Nanobody variants against DNA topoisomerase IV from Aureicoccus marinus

Target, DNA topoisomerase IV (possibly a single domain): MVLLVCLSSCVEQPQRNCKDHHTGDYWVIIEQNGKKDSTLISRTEELQIEEYQQRRDTSYLRWLNDCEFVLRMANPKNKQEEKPLRFKIVSSDETSYAFEYSLVKDKGNPLKGVAIKKR

Starting nanobody, numbered sequentially along its chain: QVKLEESGGGLVQAGGSLRLSCAASGRTVSIDFMGWFRQTPGKERELVAAIIWSTGRTHYADSVKGRFTISRDNAKSTVYLQMNSLKPEDTAVYYCAAATVSLPRFYWGPGTQVTVSS

Folding the sequences together gives this model.
């Protein structure tokens, strides 16, 4: 019997402290339009409010499990914004987390971000 | 792996100034964010000042606006915090932080003590 374990793509387990980030105020850095920039978010159990460049957007929030959630904009301004996004926390500590996100219906290469508690 | 090294901490009288430096070294990794956090015993670490590398956009805690200035040296992958008009309540351990969005990952320095005496 030969056991061959050659997989370099082992699934990375989320940190068990993902629940610590279910609510809070964060400064989030993501790549948009080929640039990396920051935005402010406030997350409650049911909503996320995002403030960027004088826009304030509210999204409905639903946790799929401890480390994954879906956002759907409450007032989308176009068809692209109507599409829900899935977020996955991939690592975290007490004051920050790293995440991947993509369209719920598009499992391609996820985009990436980092979030830092403001306080 | 990125290494952060803080310097410039110490003891200073109220009203005085200090300049903190944080150099990023190690692997050649694109840094997207650098900033300063501080922590007093028994409290959560709080953001003091930060700079977004690609845009140069800065952010400050309300308690330090007008007194502290964050700046960068792109050639050295270094961030500075000029701390003026220091108050006893600015006493804390100051931590340098960096982030790389493409990984994604955070990096933290070991911290440098700042003590402001009255």
């Amino acid at each position: 019997m030969v056991l061959l374990v050659c997989l370099s793509s082992c699934v990375e387990q989320p940190q068990r402290n993902c629940k610590d980030h279910h609510t809070g105020d964060y400064w989030v850095i993501i790549e948009q339009n080929g640039k990396k920039d920051s935005t402010l978010i406030s997350r409650t159990e049911e909503l996320q409010i995002e403030e960027y460049q004088q826009r304030r957007d509210t999204s409905y929030l639903r946790w799929l499990n401890d480390c994954e959630f879906v956002l759907r904009m409450a007032n989308p301004k176009n068809k692209q914004e109507e599409k829900p996004l899935r977020f996955k926390i991939v690592s975290s500590d007490e004051t920050s987390y790293a995440f991947e996100y993509s369209l719920v219906k598009d499992k391609g290469n996820p985009l990436k971000g980092v979030a830092i508690k403001k306080r | 792996q990125v290494k952060l090294e803080e310097s410039g901490g110490g003891l200073v009288q109220a009203g005085g100034s200090l300049r903190l430096s944080c150099a990023a070294s190690g692997r050649t990794v694109s840094i997207d964010f650098m900033g300063w956090f501080r922590q007093t015993p028994g409290k959560e670490r709080e953001l003091v000042a930060a700079i977004i590398w690609s845009t140069g956009r800065t952010h400050y805690a309300d308690s330090v606006k007008g007194r502290f200035t964050i700046s960068r040296d792109n050639a050295k992958s270094t961030v500075y915090l000029q701390m003026n008009s220091l108050k006893p309540e600015d006493t804390a351990v100051y931590y340098c932080a960096a982030a790389t969005v493409s990984l994604p990952r955070f990096y933290w320095g070991p911290g440098t003590q700042v003590t402001v005496s009255s």

All structures and binding outcomes here were computed rather than measured.

The first variant, Asp32→Glu in the binder's CDR1, was predicted to destabilize binding. Asp32 had rested against target Lys36 and formed a salt bridge with it. Glutamate kept the charge, but the complex could not be modelled reliably, so any difficulty with its extra length remained conjecture. The starting design stayed the parent.

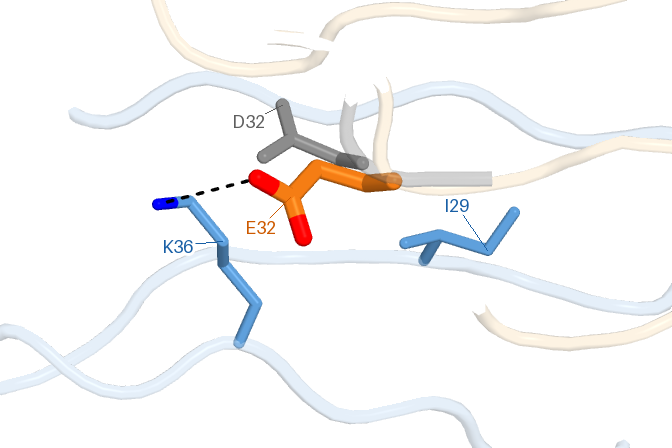
Asp32→Glu near target Ile29 and Lys36, with the old side chain in gray, the new one in orange and target residues in blue. The close-ups each come from a single predicted structure, whose polar contacts are dashed; the text counts only contacts that most of the models share.

Phe33→Ala, also in CDR1, gave a much tighter predicted binder. Phenylalanine had covered target Trp27, Ile29 and Ile116, whereas alanine met only Trp27. Binder Ile52 and His59 left Trp27, but framework Phe37 reached it, and binder Arg57 gained target Tyr52 and Gln53. Removing the ring apparently let the nanobody settle differently on this hydrophobic patch. This variant became the parent.

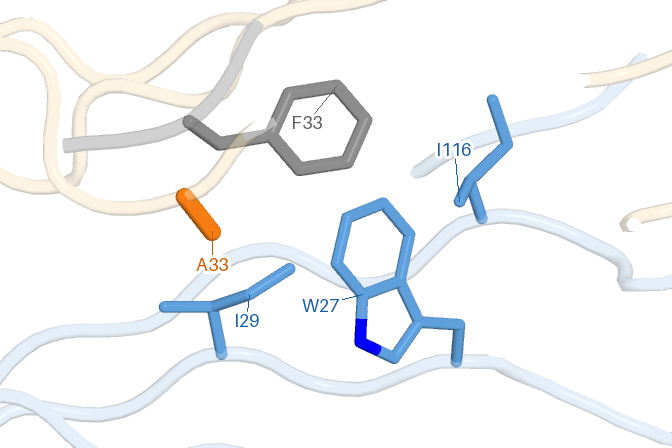
Phe33→Ala with target Trp27, Ile29 and Ile116.

For His59→Phe in CDR2, the binding outlook was likely negative. Both rings lay against target Leu40, but phenylalanine could not reproduce histidine's hydrogen bond to target Ser38. That loss probably outweighed a new backbone hydrogen bond from binder Ser102 to target Lys112.

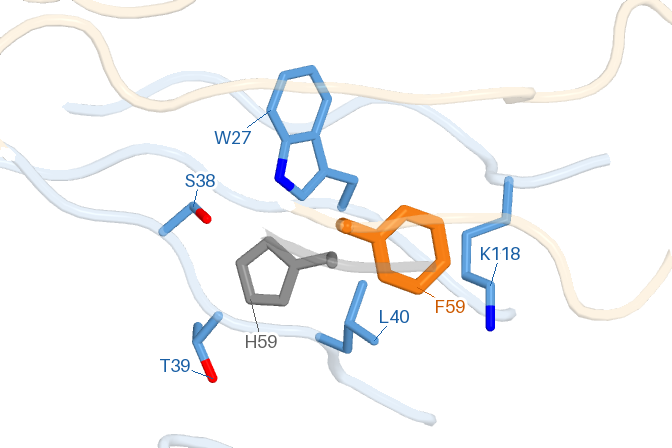
His59→Phe with target Trp27, Ser38 and Leu40.

Judged against the parent, Ile52→Trp in CDR2 greatly diminished predicted binding. Isoleucine had sat against target Asp37 and Ser38. Tryptophan reached target Trp27 and Ile29 and hydrogen-bonded to Ser38, but binder His59 lost its own bond to Ser38, Arg57 left target Tyr52, and binder Phe106 left Trp27. The large ring seemed to make its contacts at its neighbors' expense.

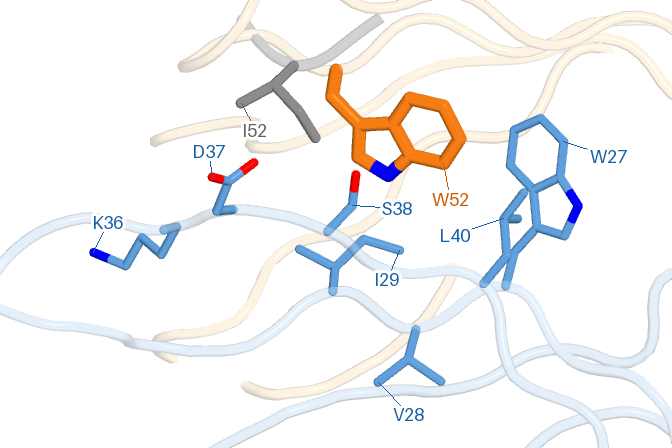
Ile52→Trp with target Trp27, Ile29, Asp37 and Ser38.

After Ala33→Met, the modelled interface was far less stable. Methionine extended beyond target Trp27 to Ile29 and Ile116, as the original phenylalanine had. Binder Phe37 and Leu47 came off Trp27, Leu47 lost its backbone hydrogen bond with target Lys118, and binder Glu44 approached the like-charged target Glu94. Bulk at 33 plausibly kept the framework from seating well.

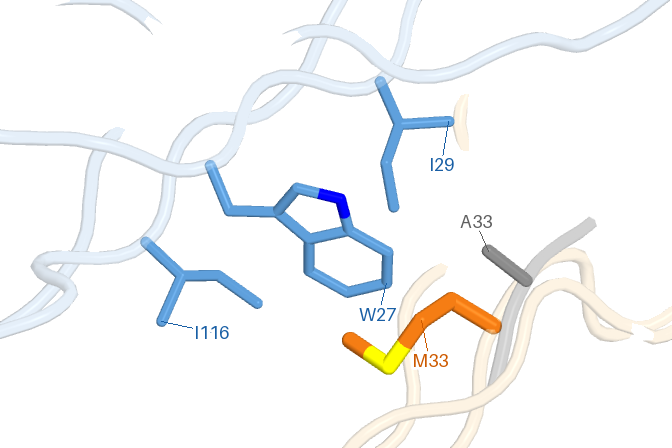
Ala33→Met with target Trp27, Ile29 and Ile116.

With Gly35→Ile in CDR1, the predicted result was a large loss of binding. Glycine had only grazed target Trp27, and isoleucine pressed against it. Binder Phe37 lost that ring, Arg57 lost target Tyr52, and His59 no longer bonded to target Ser38. The space beside Gly35 was probably needed to accommodate the target.

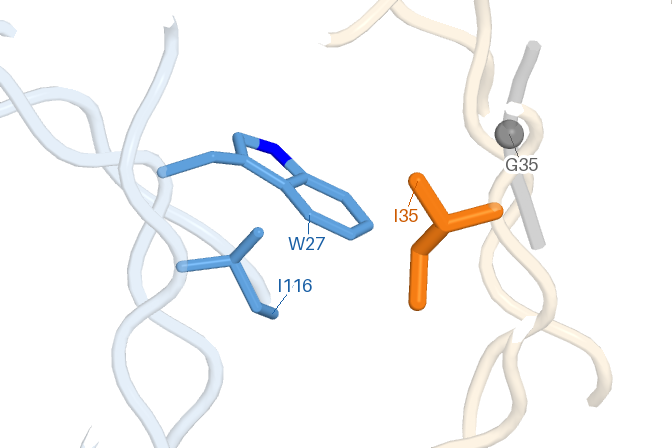
Gly35→Ile with target Trp27 and Ile116.

Pro104→Ala in CDR3 was predicted to stabilize binding. Proline had leaned on target Ala98 and Val114, while alanine only brushed those two and target Ser91. The contacts did not explain the gain, although releasing proline's backbone constraint may have eased the loop's fit. The replacement joined Ala33 in the new parent.

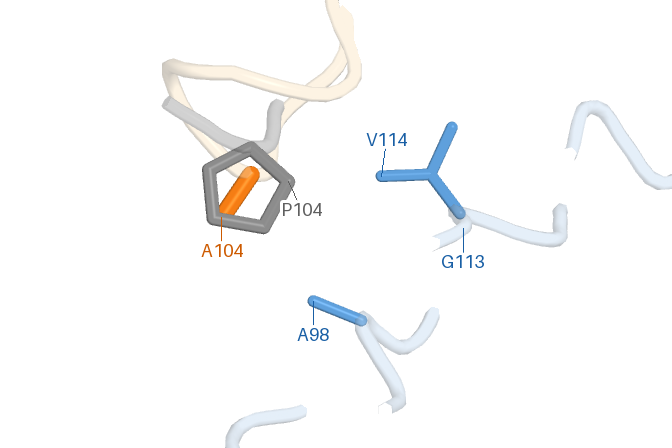
Pro104→Ala with target Ala98, Gly113 and Val114.

Asp32→Trp produced a much looser binder in the prediction. Tryptophan spread over target Ile29, Ile30, Glu31 and Lys36 but gave up the salt bridge. In the binder's CDR3, Ala99 and Val101 both lost target Ile29, and Val101 also lost target Lys112, suggesting that the ring crowded that loop.

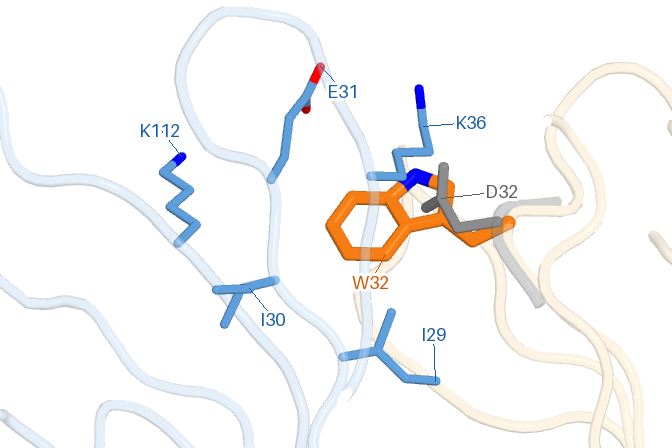
Asp32→Trp with target Ile29, Ile30, Glu31 and Lys36.

The computed outlook for Asp32→Tyr was strongly negative. A neutral ring could not form aspartate's salt bridge to target Lys36, and no dependable binding arrangement emerged. With no new contacts to interpret, poor tolerance of bulk was only an inference from the series at this position.

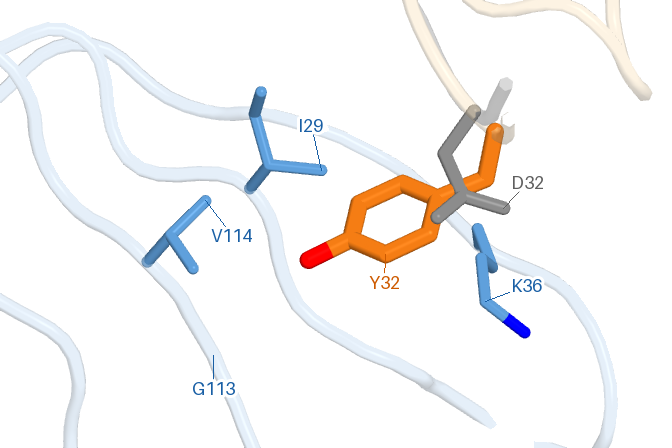
Asp32→Tyr with target Ile29 and Lys36.

Relative to the parent, Met34→Leu in CDR1 left predicted binding essentially unchanged. Both side chains had only marginal contact with target Trp27. This position usually faces the nanobody core, where similar hydrophobic residues can often be exchanged. Met34 was retained.

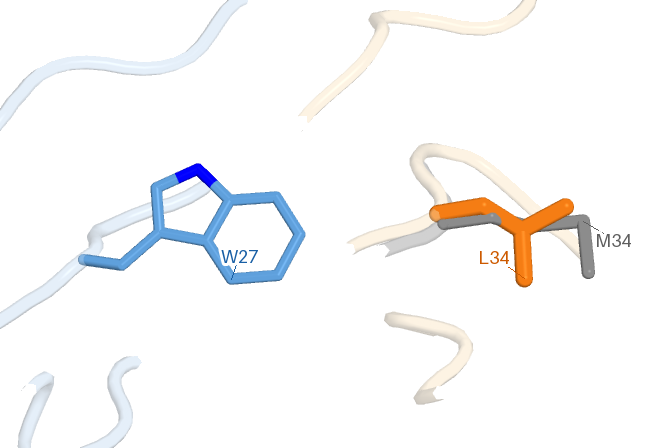
Met34→Leu with target Trp27.

The interface after Asp32→Ser was predicted to be about as stable as before. Serine still touched target Lys36 and traded the salt bridge for a hydrogen bond to target Glu31. Binder Val101 shifted from Lys36 to Glu31, and Ala33 gained target Ile29. A short polar side chain seemed to matter more than charge, though the parent kept Asp32.

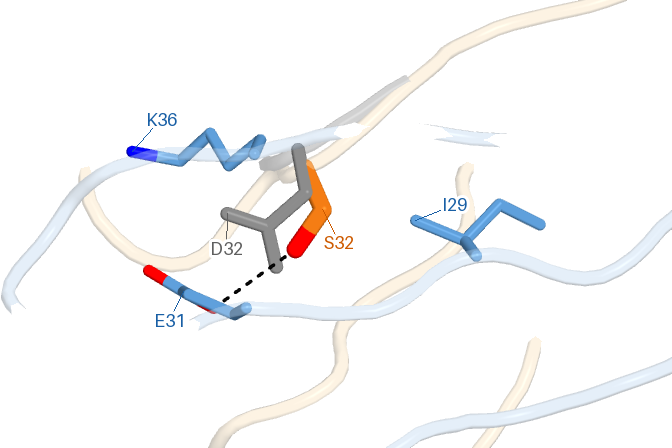
Asp32→Ser with target Ile29, Glu31 and Lys36.

Introducing Ala99→Met + Val101→Tyr into CDR3 brought a large computed loss of binding. Methionine kept alanine's contact with target Ile29. Tyrosine exchanged Ile29 for target Glu31, held on to target Lys36, Lys112 and Gly113, and hydrogen-bonded to the Lys112 backbone. Binder Phe106 lost target Ile29 and Ala115, and Phe37 lost target Trp27. The added bulk may have displaced these aromatics, but neither replacement was tested alone.

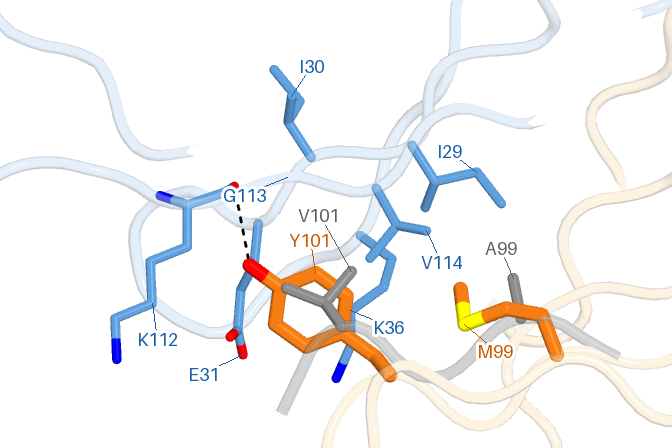
Ala99→Met + Val101→Tyr with target Ile29, Glu31, Lys36 and Lys112.

Ile52→Val + Thr100→Ser, in CDR2 and CDR3, was stabilizing in the prediction. Valine preserved the contacts with target Asp37 and Ser38, and serine, like threonine, scarcely reached target Val114. Binder Val101 gained target Glu31, while Arg57 lost a hydrogen bond to the Ser38 backbone. These small shifts offered no clear explanation, and the credit could not be divided. Both replacements passed into the parent.

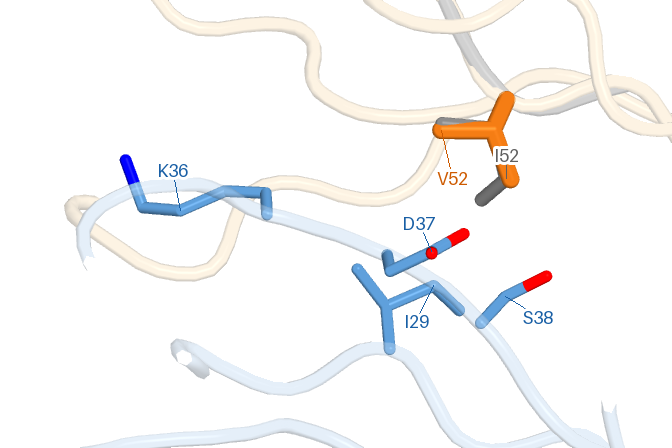
The Ile52→Val site with target Lys36, Asp37 and Ser38.

Asp32→Val + Ala33→Leu was modelled as a far looser binder. The parent's residues had supplied the salt bridge to target Lys36 and a compact contact with target Trp27 and Ile29. The variant could not be placed on the target with confidence. Lost polarity at 32, added bulk at 33, or both could have been responsible.

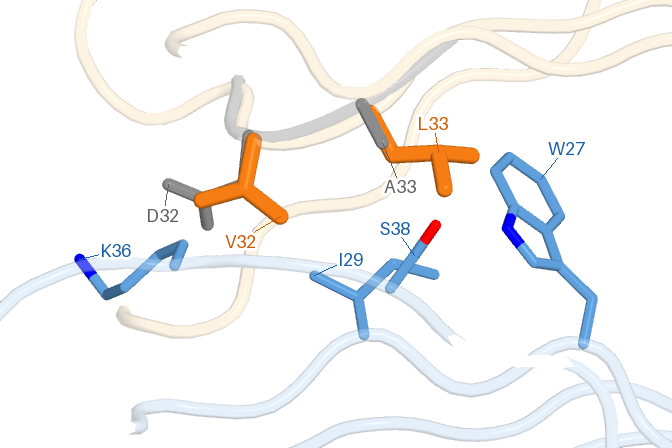
Asp32→Val + Ala33→Leu laid onto the parent's pose, with target Trp27, Ile29 and Lys36.

For Ala33→Leu + Ser54→Asn, the predicted outlook was very unfavorable. Leucine touched the same target residues as alanine, Trp27 and Ile29, while asparagine in CDR2 lost serine's hydrogen bond to the backbone of target Lys36. Binder Phe37 and Leu47 came away from Trp27, and Glu44 from target Arg119. The framework losses echoed Ala33→Met, hinting at crowding, although the lost hydrogen bond could also have contributed.

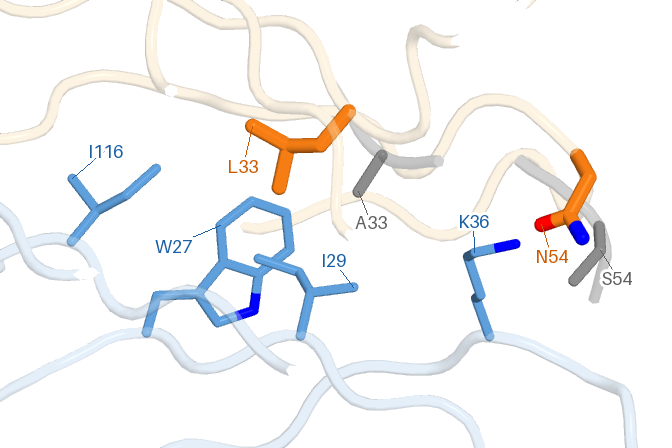
Ala33→Leu + Ser54→Asn with target Trp27, Ile29 and Lys36.

Compared with the parent, Thr55→Leu in CDR2 made no appreciable difference to predicted binding. Threonine had skimmed target Lys36 and Asp37, and leucine made fuller contact with Asp37. A hydrocarbon side chain presumably had little to gain at this charged edge, and Thr55 stayed.

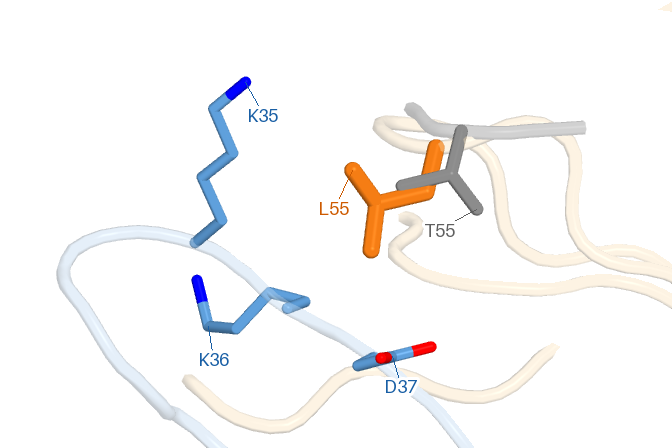
Thr55→Leu with target Lys35, Lys36 and Asp37.

After His59→Asn + Arg105→Trp, the computed interface was much less stable. Asparagine kept both the hydrogen bond to target Ser38 and the contact with target Leu40. In CDR3, arginine had hardly touched target Val114, whereas tryptophan lay against target Asp93, and binder Val101 lost target Glu31. A large ring beside a carboxylate may have been a poor match, but the contacts did not identify which replacement caused the loss.

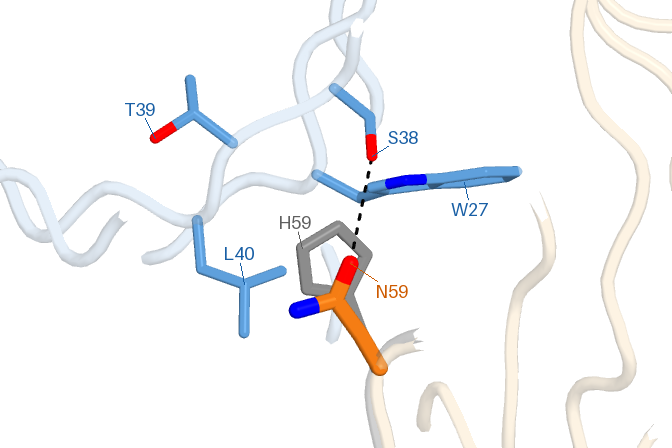
The His59→Asn site with target Trp27, Ser38 and Leu40.

With Asp32→Trp + Val52→Tyr, the expected result was a severe loss of binding. Tryptophan left target Lys36 for Ile29 and Glu31, and tyrosine added Ile29 to valine's contacts with target Asp37 and Ser38. Binder Val101 also lost Lys36, while Glu46 gained a salt bridge to target Arg119. Trp32 had already fared badly alone, so tyrosine's share was uncertain.

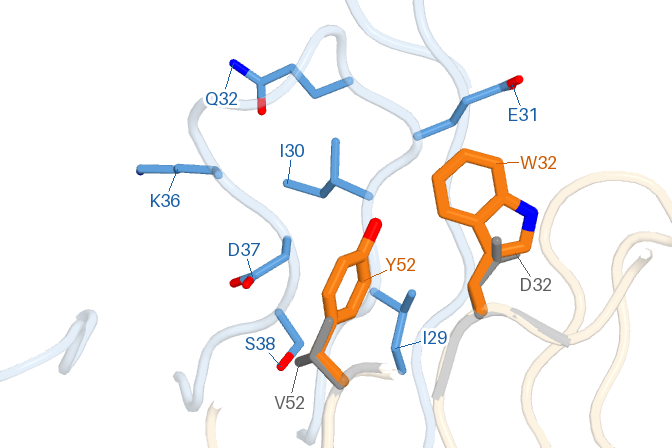
Asp32→Trp + Val52→Tyr with target Ile29, Glu31, Asp37 and Ser38.

Gly35→Arg was predicted to be strongly destabilizing. Where glycine had just met target Trp27, arginine lay against target Ile116, and the whole nanobody bound in a different arrangement. As with isoleucine, the original fit appeared to leave no room for a large side chain here.

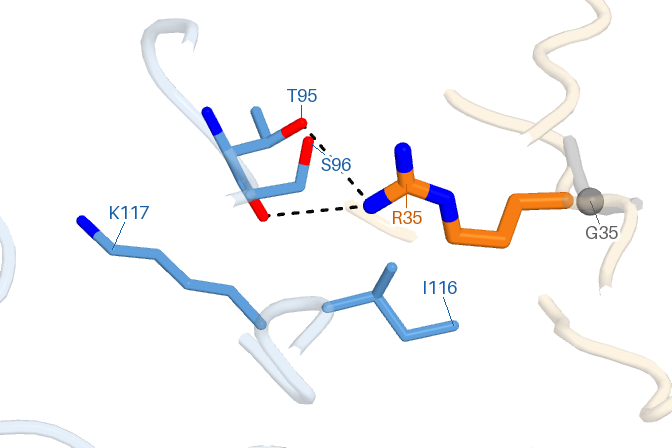
Gly35→Arg with the parent laid onto the new pose, showing target Thr95, Ser96, Ile116 and Lys117.

The best design overall carried Phe33→Ala + Ile52→Val + Thr100→Ser + Pro104→Ala. It had a confidently modelled interface and was predicted to bind far better than the starting nanobody.

Final design: QVKLEESGGGLVQAGGSLRLSCAASGRTVSIDAMGWFRQTPGKERELVAAIVWSTGRTHYADSVKGRFTISRDNAKSTVYLQMNSLKPEDTAVYYCAAASVSLARFYWGPGTQVTVSS

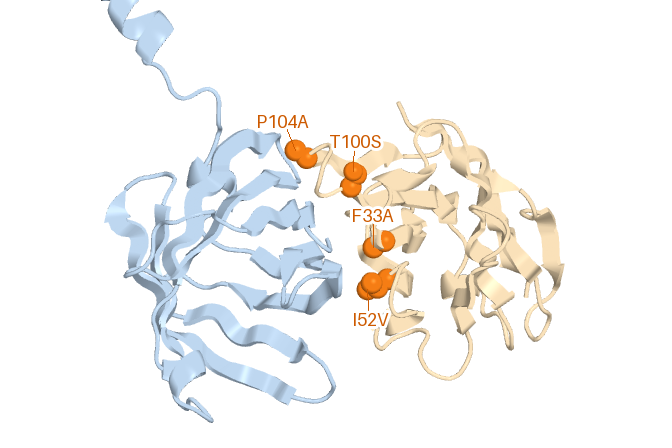
The final complex, with the target in pale blue, the binder in pale orange and side chains that differ from the start as orange spheres.

The predictions favored a binder that made room for the target's hydrophobic strand surface at Trp27, Ile29 and Ile116. Small residues at binder positions 33 and 35 appeared to let Phe37, Leu47 and Phe106 settle onto Trp27, with Ala50 alongside and Trp108 on Ile116. The binder's compact Ala99 and Val101 covered Ile29, and alanine was preferred to proline at 104.

Around that patch, the predictions favored well-placed polar groups. Binder position 32 suited a short polar residue, either aspartate paired with target Lys36 or serine bonded to target Glu31. In the best design, binder Ser54 bonded to the Lys36 backbone, Arg57 paired with target Asp37, His59 bonded to target Ser38, and Leu47 made a backbone hydrogen bond with target Lys118. Position 52 suited a modest aliphatic side chain, with valine carried forward together with Ser100, while 34 and 55 tolerated leucine without benefit.

The replacements to avoid, by these predictions, were larger side chains at binder positions 32, 33, 35 and 52, the paired enlargement of 99 and 101, and phenylalanine at 59. Bulky residues often made more contacts of their own while the rest of the modelled interface lost its fit.